Target, an Ig-like domain-containing protein from Caenorhabditis: MDFTDHTVGSPVINRSSYFKQDFRLGYKLKLFCEASGSPRPAIVWYHRGVQVDPDHNRTIRNTMHGTTIASYLDIDPSSIGDKGEYECVATNGKGSRVKKFLTDYQY

Starting minibinder: QFPEEDLEEQERRYFPDPADRRAIRRLRRYAERRMGVPIFDVSPRQTRRLARRGRRLGITLRQMRRIFRMEFEDFDFDEWERRQ

All structures and binding effects described here come from computation rather than measurement.

Problem: What does M70→F, in the binder's fourth helix, do to the starting design?

Solution: Predicted binding is reduced. M70 lies against target Y18 and K20 and forms backbone hydrogen bonds with target F19 and K20. With phenylalanine the binder cannot be placed reliably, perhaps because a rigid ring fits poorly where a flexible chain lay.

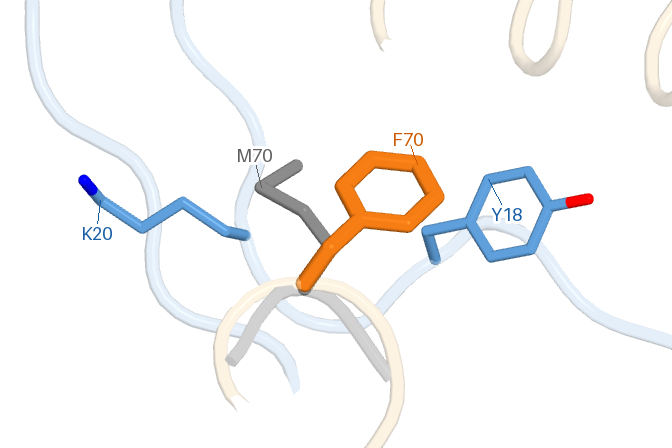
M70→F beside target Y18 and K20, with the old side chain gray, the new one orange and target residues blue. Here and below, any dashes link polar atoms that lie close in one sampled model; the text goes by what most predictions agree on, which may be fewer bonds.

Problem: How does L7→Y, in the first helix, compare with the start?

Solution: It is inferior by the score. L7 nestles against target R15 and F32, whereas the tyrosine variant has no dependable binding geometry. The larger, more polar ring may not suit this patch.

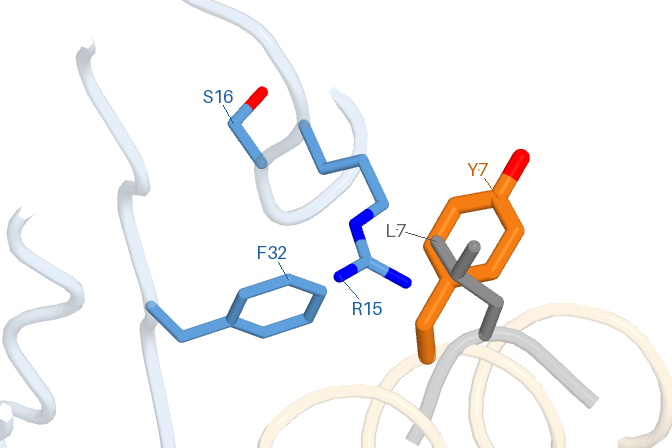
L7→Y near target R15, S16 and F32.

Problem: What follows from Q10→M + E73→Q, in the first helix and the loop after the fourth?

Solution: The variant is predicted to bind worse. Methionine still touches target S17 and Y18 but cannot make glutamine's hydrogen bonds to the target backbone at S16 and Y18. Binder Q73 stays against target F19 and K100, shedding both a possible repulsion from target E85 and the salt bridge to K100. Either substitution could be responsible.

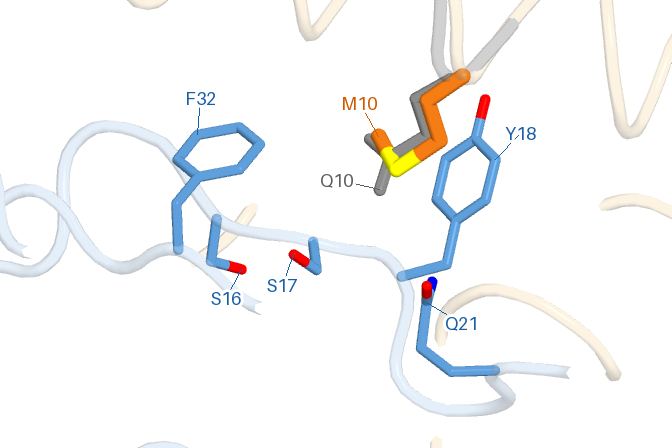
Q10→M near target S16, S17 and Y18.

Problem: What about Q10→L alone?

Solution: Predicted binding is greatly reduced, and no trustworthy complex emerges. Like methionine, leucine lacks an amide, which suggests that hydrogen bonding to the target backbone matters here.

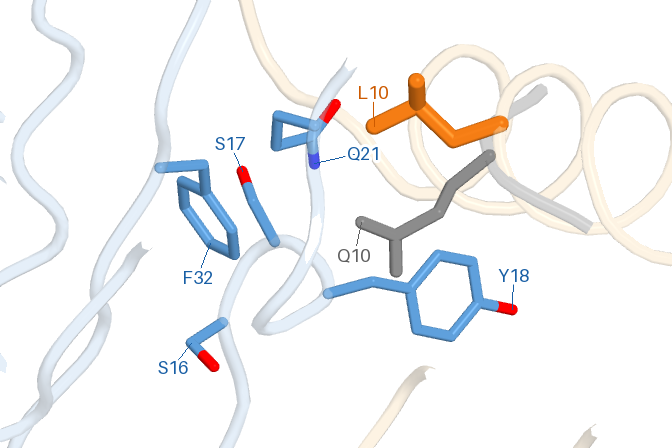
Q10→L near target S16, S17 and Y18.

Problem: How does F40→D, in the loop before the third helix, fare?

Solution: It is predicted to be advantageous and becomes the running best. F40 rested on a polar stretch of the target, N14, R15 and S16. Aspartate keeps the R15 contact and a backbone hydrogen bond to target K99, while adding a hydrogen bond to S16 and a salt bridge to K99. A short acidic side chain seems a better match for this polar, positively charged surface.

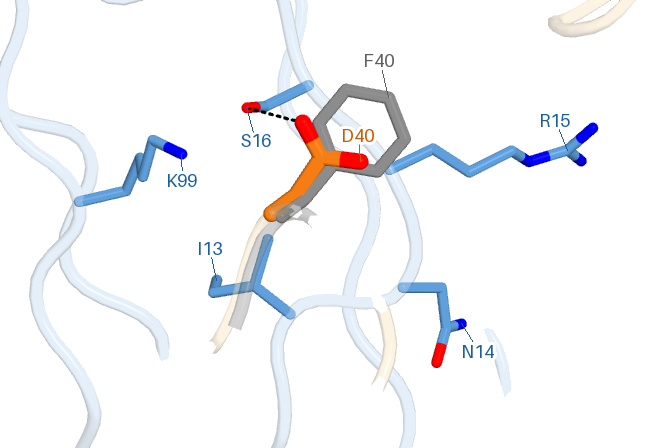
F40→D among target N14, R15, S16 and K99.

Problem: With D40 in place, what comes of P38→S + M70→R, in that loop and the fourth helix?

Solution: Predicted binding is improved, and both substitutions are carried forward. Serine preserves proline's contact with target N14 and adds a hydrogen bond to its backbone. Arginine gives up methionine's contacts with target Y18, F19 and K20 and finds no lasting partner in this model. The contacts point toward serine, but the pair does not separate the two effects.

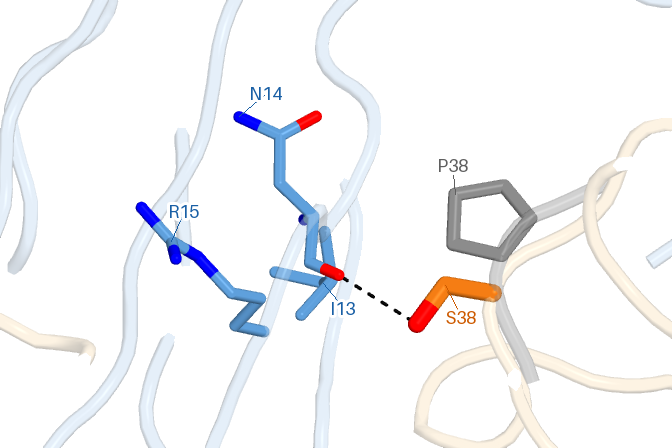
P38→S beside target I13, N14 and R15.

Problem: What is the effect of R66→N + I67→V, both in the fourth helix?

Solution: The pair is predicted to be damaging. In the running best, binder R66 occupies the site M70 once held and forms a salt bridge with target D22. Asparagine keeps the backbone pairing with target F19 and K20 but loses that bridge and the contact with target Y18. Valine reproduces isoleucine's contacts, so losing arginine's reach and charge is the likelier cause.

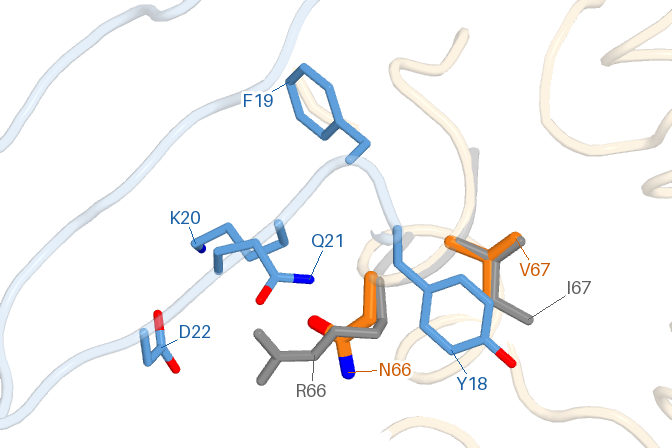
R66→N + I67→V with target Y18, F19, K20 and D22.

Problem: How does E4→R + R66→Y, in the first and fourth helices, compare with the running best?

Solution: It is far inferior by the score. Reversing the charge at binder position 4 removes a salt bridge with target R15. Tyrosine hydrogen-bonds to target D22 but cannot replace arginine's salt bridge there, and it misses target Y18. Both lost charge pairs may contribute.

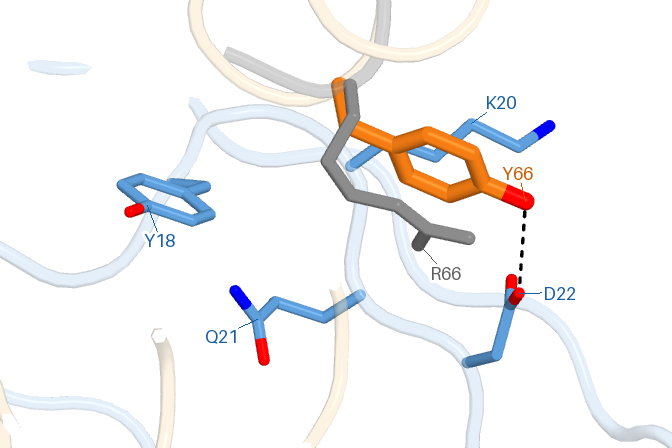
R66→Y with target Y18, K20 and D22.

Problem: What happens with L7→E in the first helix?

Solution: This variant is predicted to bind far worse, and its placement is uncertain. Although target R15 offers a positive charge, leucine also covers target F32, and burying a carboxylate against that ring is probably costly.

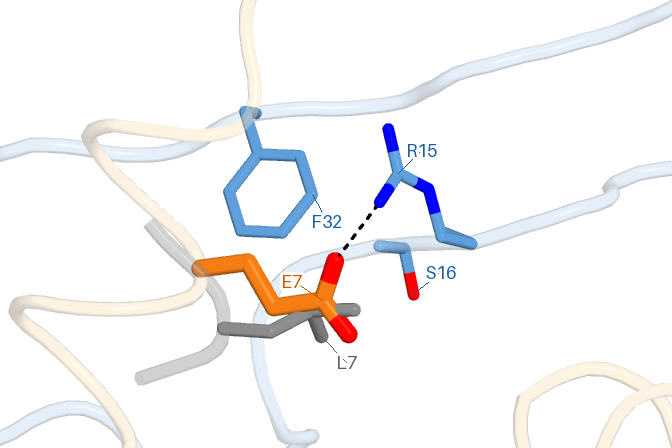
L7→E near target R15, S16 and F32.

Problem: What does D41→S do in the loop before the third helix?

Solution: Predicted binding is sharply reduced. Serine retains a hydrogen bond to the backbone of target I13, but the salt bridge with target R97 gives way to a backbone hydrogen bond. Neighbouring binder D40 also loses its bond to the backbone of target S16. The negative charge appears to help anchor this loop.

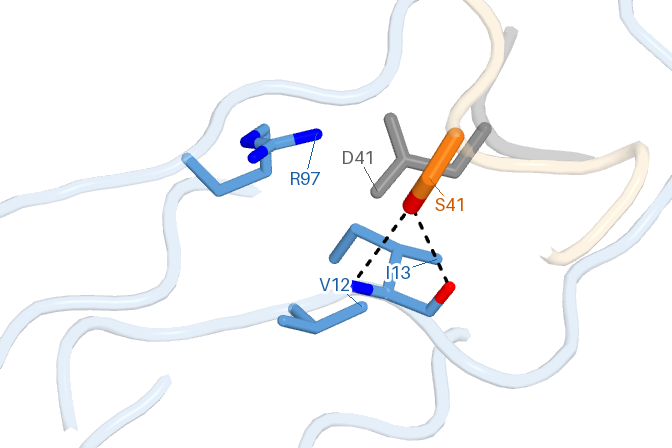
D41→S beside target V12, I13 and R97.

Problem: How does E71→L, in the fourth helix, fare?

Solution: It is superior by the score and joins the running best. Glutamate had no persistent target contact, while leucine settles against the ring of target Y18. The binder shifts, bringing its R70 against Y18 and into backbone pairing with target F19, as its R66 leaves Y18. The gain plausibly reflects both the hydrophobic contact and this reseating.

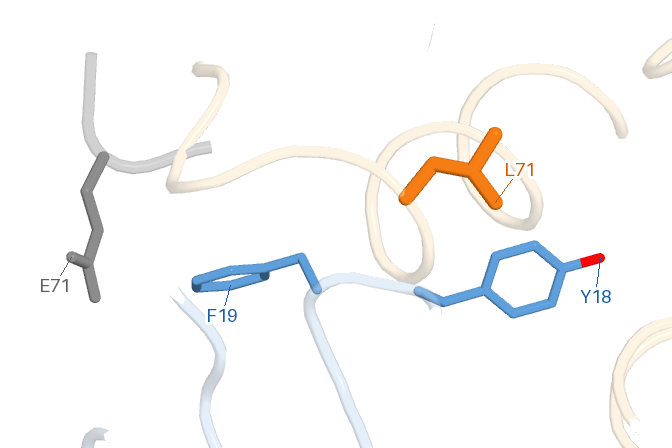
E71→L near target Y18 and F19, with the old binder superimposed on the new pose.

Problem: What results from D40→E + F72→R, both in loops?

Solution: Together they are predicted to be highly damaging. Glutamate keeps the charge but loses aspartate's contact with target R15 and its hydrogen bond to the backbone of target S16. Binder position 72 only grazes target F19 with either side chain. Excess length at position 40 is a reasonable explanation, though the arginine cannot be excluded.

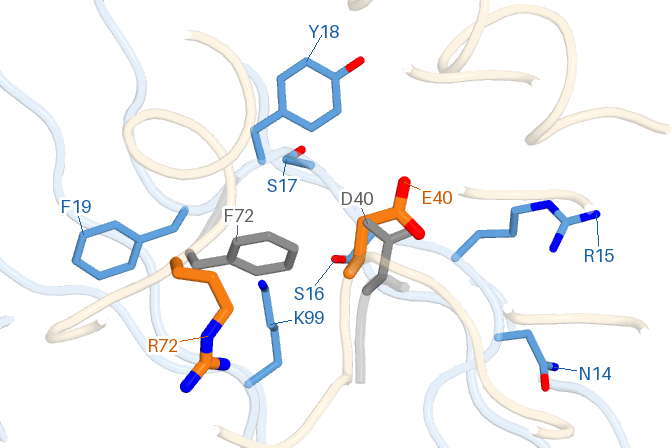
D40→E + F72→R with target R15, S16, F19 and K99.

Problem: What is the effect of Q46→A in the third helix?

Solution: Predicted binding is essentially unchanged, and the running best keeps Q46. Neither side chain engages the target consistently, so there seems little to gain or lose.

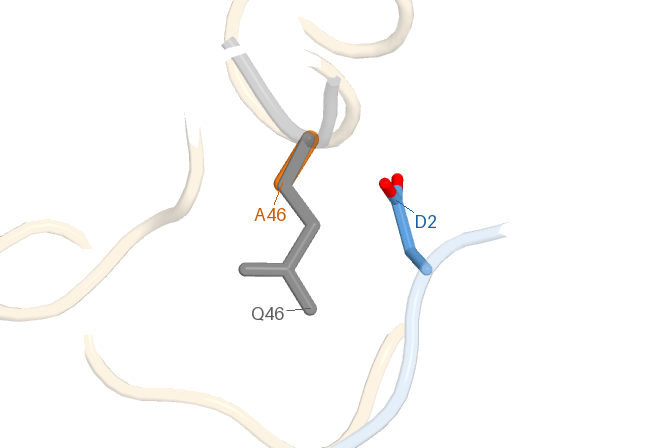
Q46→A with target D2.

Problem: How does D41→Y + R70→D, in the loop before the third helix and in the fourth helix, compare?

Solution: It is predicted to bind much worse, with no reliable arrangement to inspect. In the running best, binder D41 pairs with target R97, and binder R70 now pairs with target D22. The variant removes one charge and reverses the other, probably forfeiting both salt bridges.

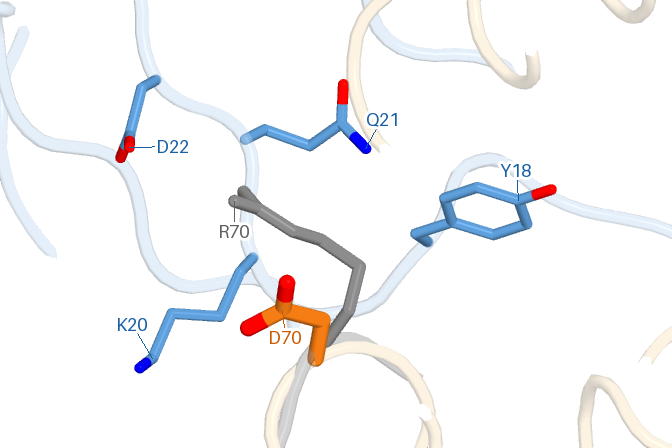
R70→D with target Y18, K20 and D22.

Problem: What does R45→I do in the third helix?

Solution: It is predicted to be tolerated, with no clear gain, and is not adopted. Neither arginine nor isoleucine holds a stable target contact here, which may be why such different chemistry matters so little.

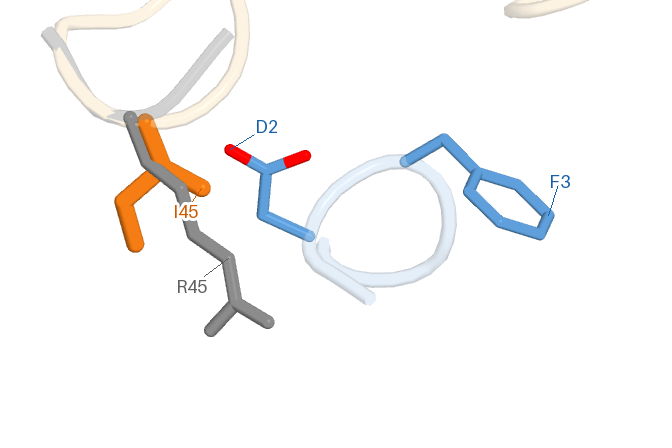
R45→I with target D2 and F3.

Problem: What follows from R70→P in the fourth helix?

Solution: Predicted binding is reduced. Backbone pairing with target F19 and K20 survives, but the packing against target Y18 and K20 and the salt bridge to target D22 disappear. This single substitution suggests that arginine's side chain now contributes, although proline may also strain the helix.

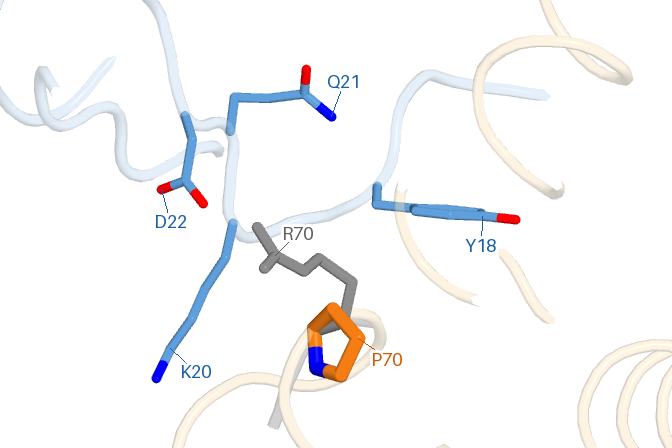
R70→P with target Y18, K20 and D22.

Problem: And R48→F + R70→L, in the third and fourth helices?

Solution: The variant is inferior by the score. Binder position 48 has no regular target partner before or after. Leucine suits a helix, yet like proline it keeps only the backbone pairing, again pointing to the missing arginine. The salt bridge from binder E73 to target K100 is also lost.

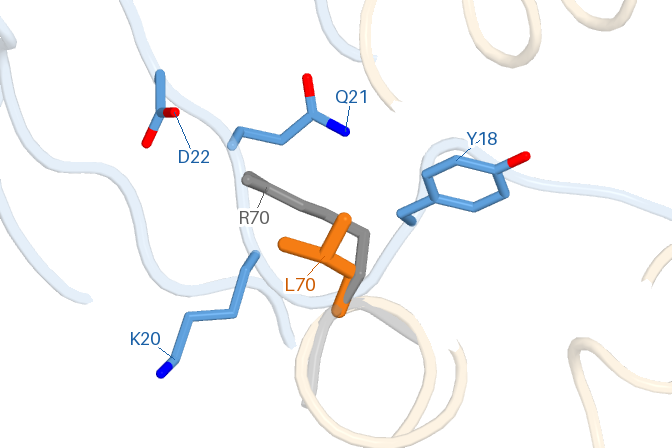
R70→L with target Y18, K20 and D22.

Problem: How does L7→H, in the first helix, fare?

Solution: It is predicted to bind worse. Histidine touches target R15 but no longer target F32, and binder E4 and D6 lose their respective salt bridges to target R15 and K30. Leucine's fit may hold this whole stretch of helix in position.

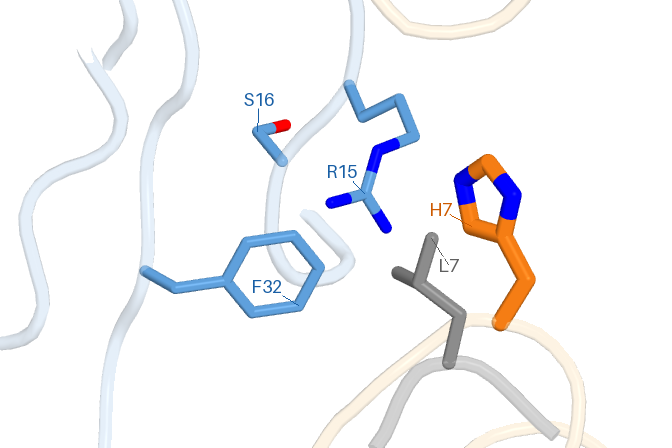
L7→H near target R15, S16 and F32.

Problem: What comes of F15→H + Q46→F, in the loop after the first helix and in the third helix?

Solution: Predicted binding is greatly reduced. Histidine still meets target Y18, and binder F46 and M35 gain contact with target F3, while binder E73 loses its salt bridge to target K100. These changes do not readily explain so large a drop.

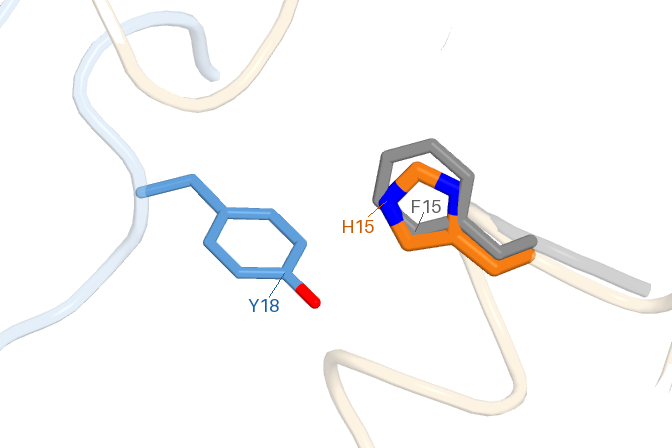
F15→H beside target Y18.

The best design overall carries P38→S + F40→D + M70→R + E71→L. Its interface is modelled with confidence, and it is predicted to bind far better than the start.

Final sequence: QFPEEDLEEQERRYFPDPADRRAIRRLRRYAERRMGVSIDDVSPRQTRRLARRGRRLGITLRQMRRIFRRLFEDFDFDEWERRQ

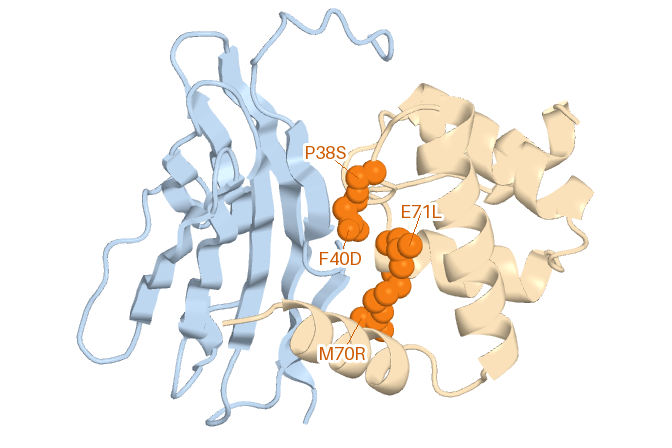
The final complex, with the target pale blue, the binder pale orange and side chains that differ from the start as orange spheres.

Against this target, the predictions favor hydrophobic contacts at two sites. Binder L7 covers target R15 and F32, while binder Y14, F15 and L71 gather around target Y18. Alongside them, binder Q10 supplies an amide for the target backbone, and R70 offers a long, positive side chain that lies along target Y18 and K20 and reaches D22.

The target strand from I13 to S16 is best matched by short polar residues, binder S38, D40 and D41, although serine's benefit is seen only in a paired substitution. Acidic binder residues E4, D6, D41 and E73 complement target R15, K30, R97 and K100, respectively. The predictions argue against removing these charge pairs, placing polar rings or an acid at binder position 7, making position 10 hydrophobic, enlarging position 40 or replacing R70. Binder positions 45 and 46 appear more permissive, accepting isoleucine and alanine, respectively, with little predicted effect.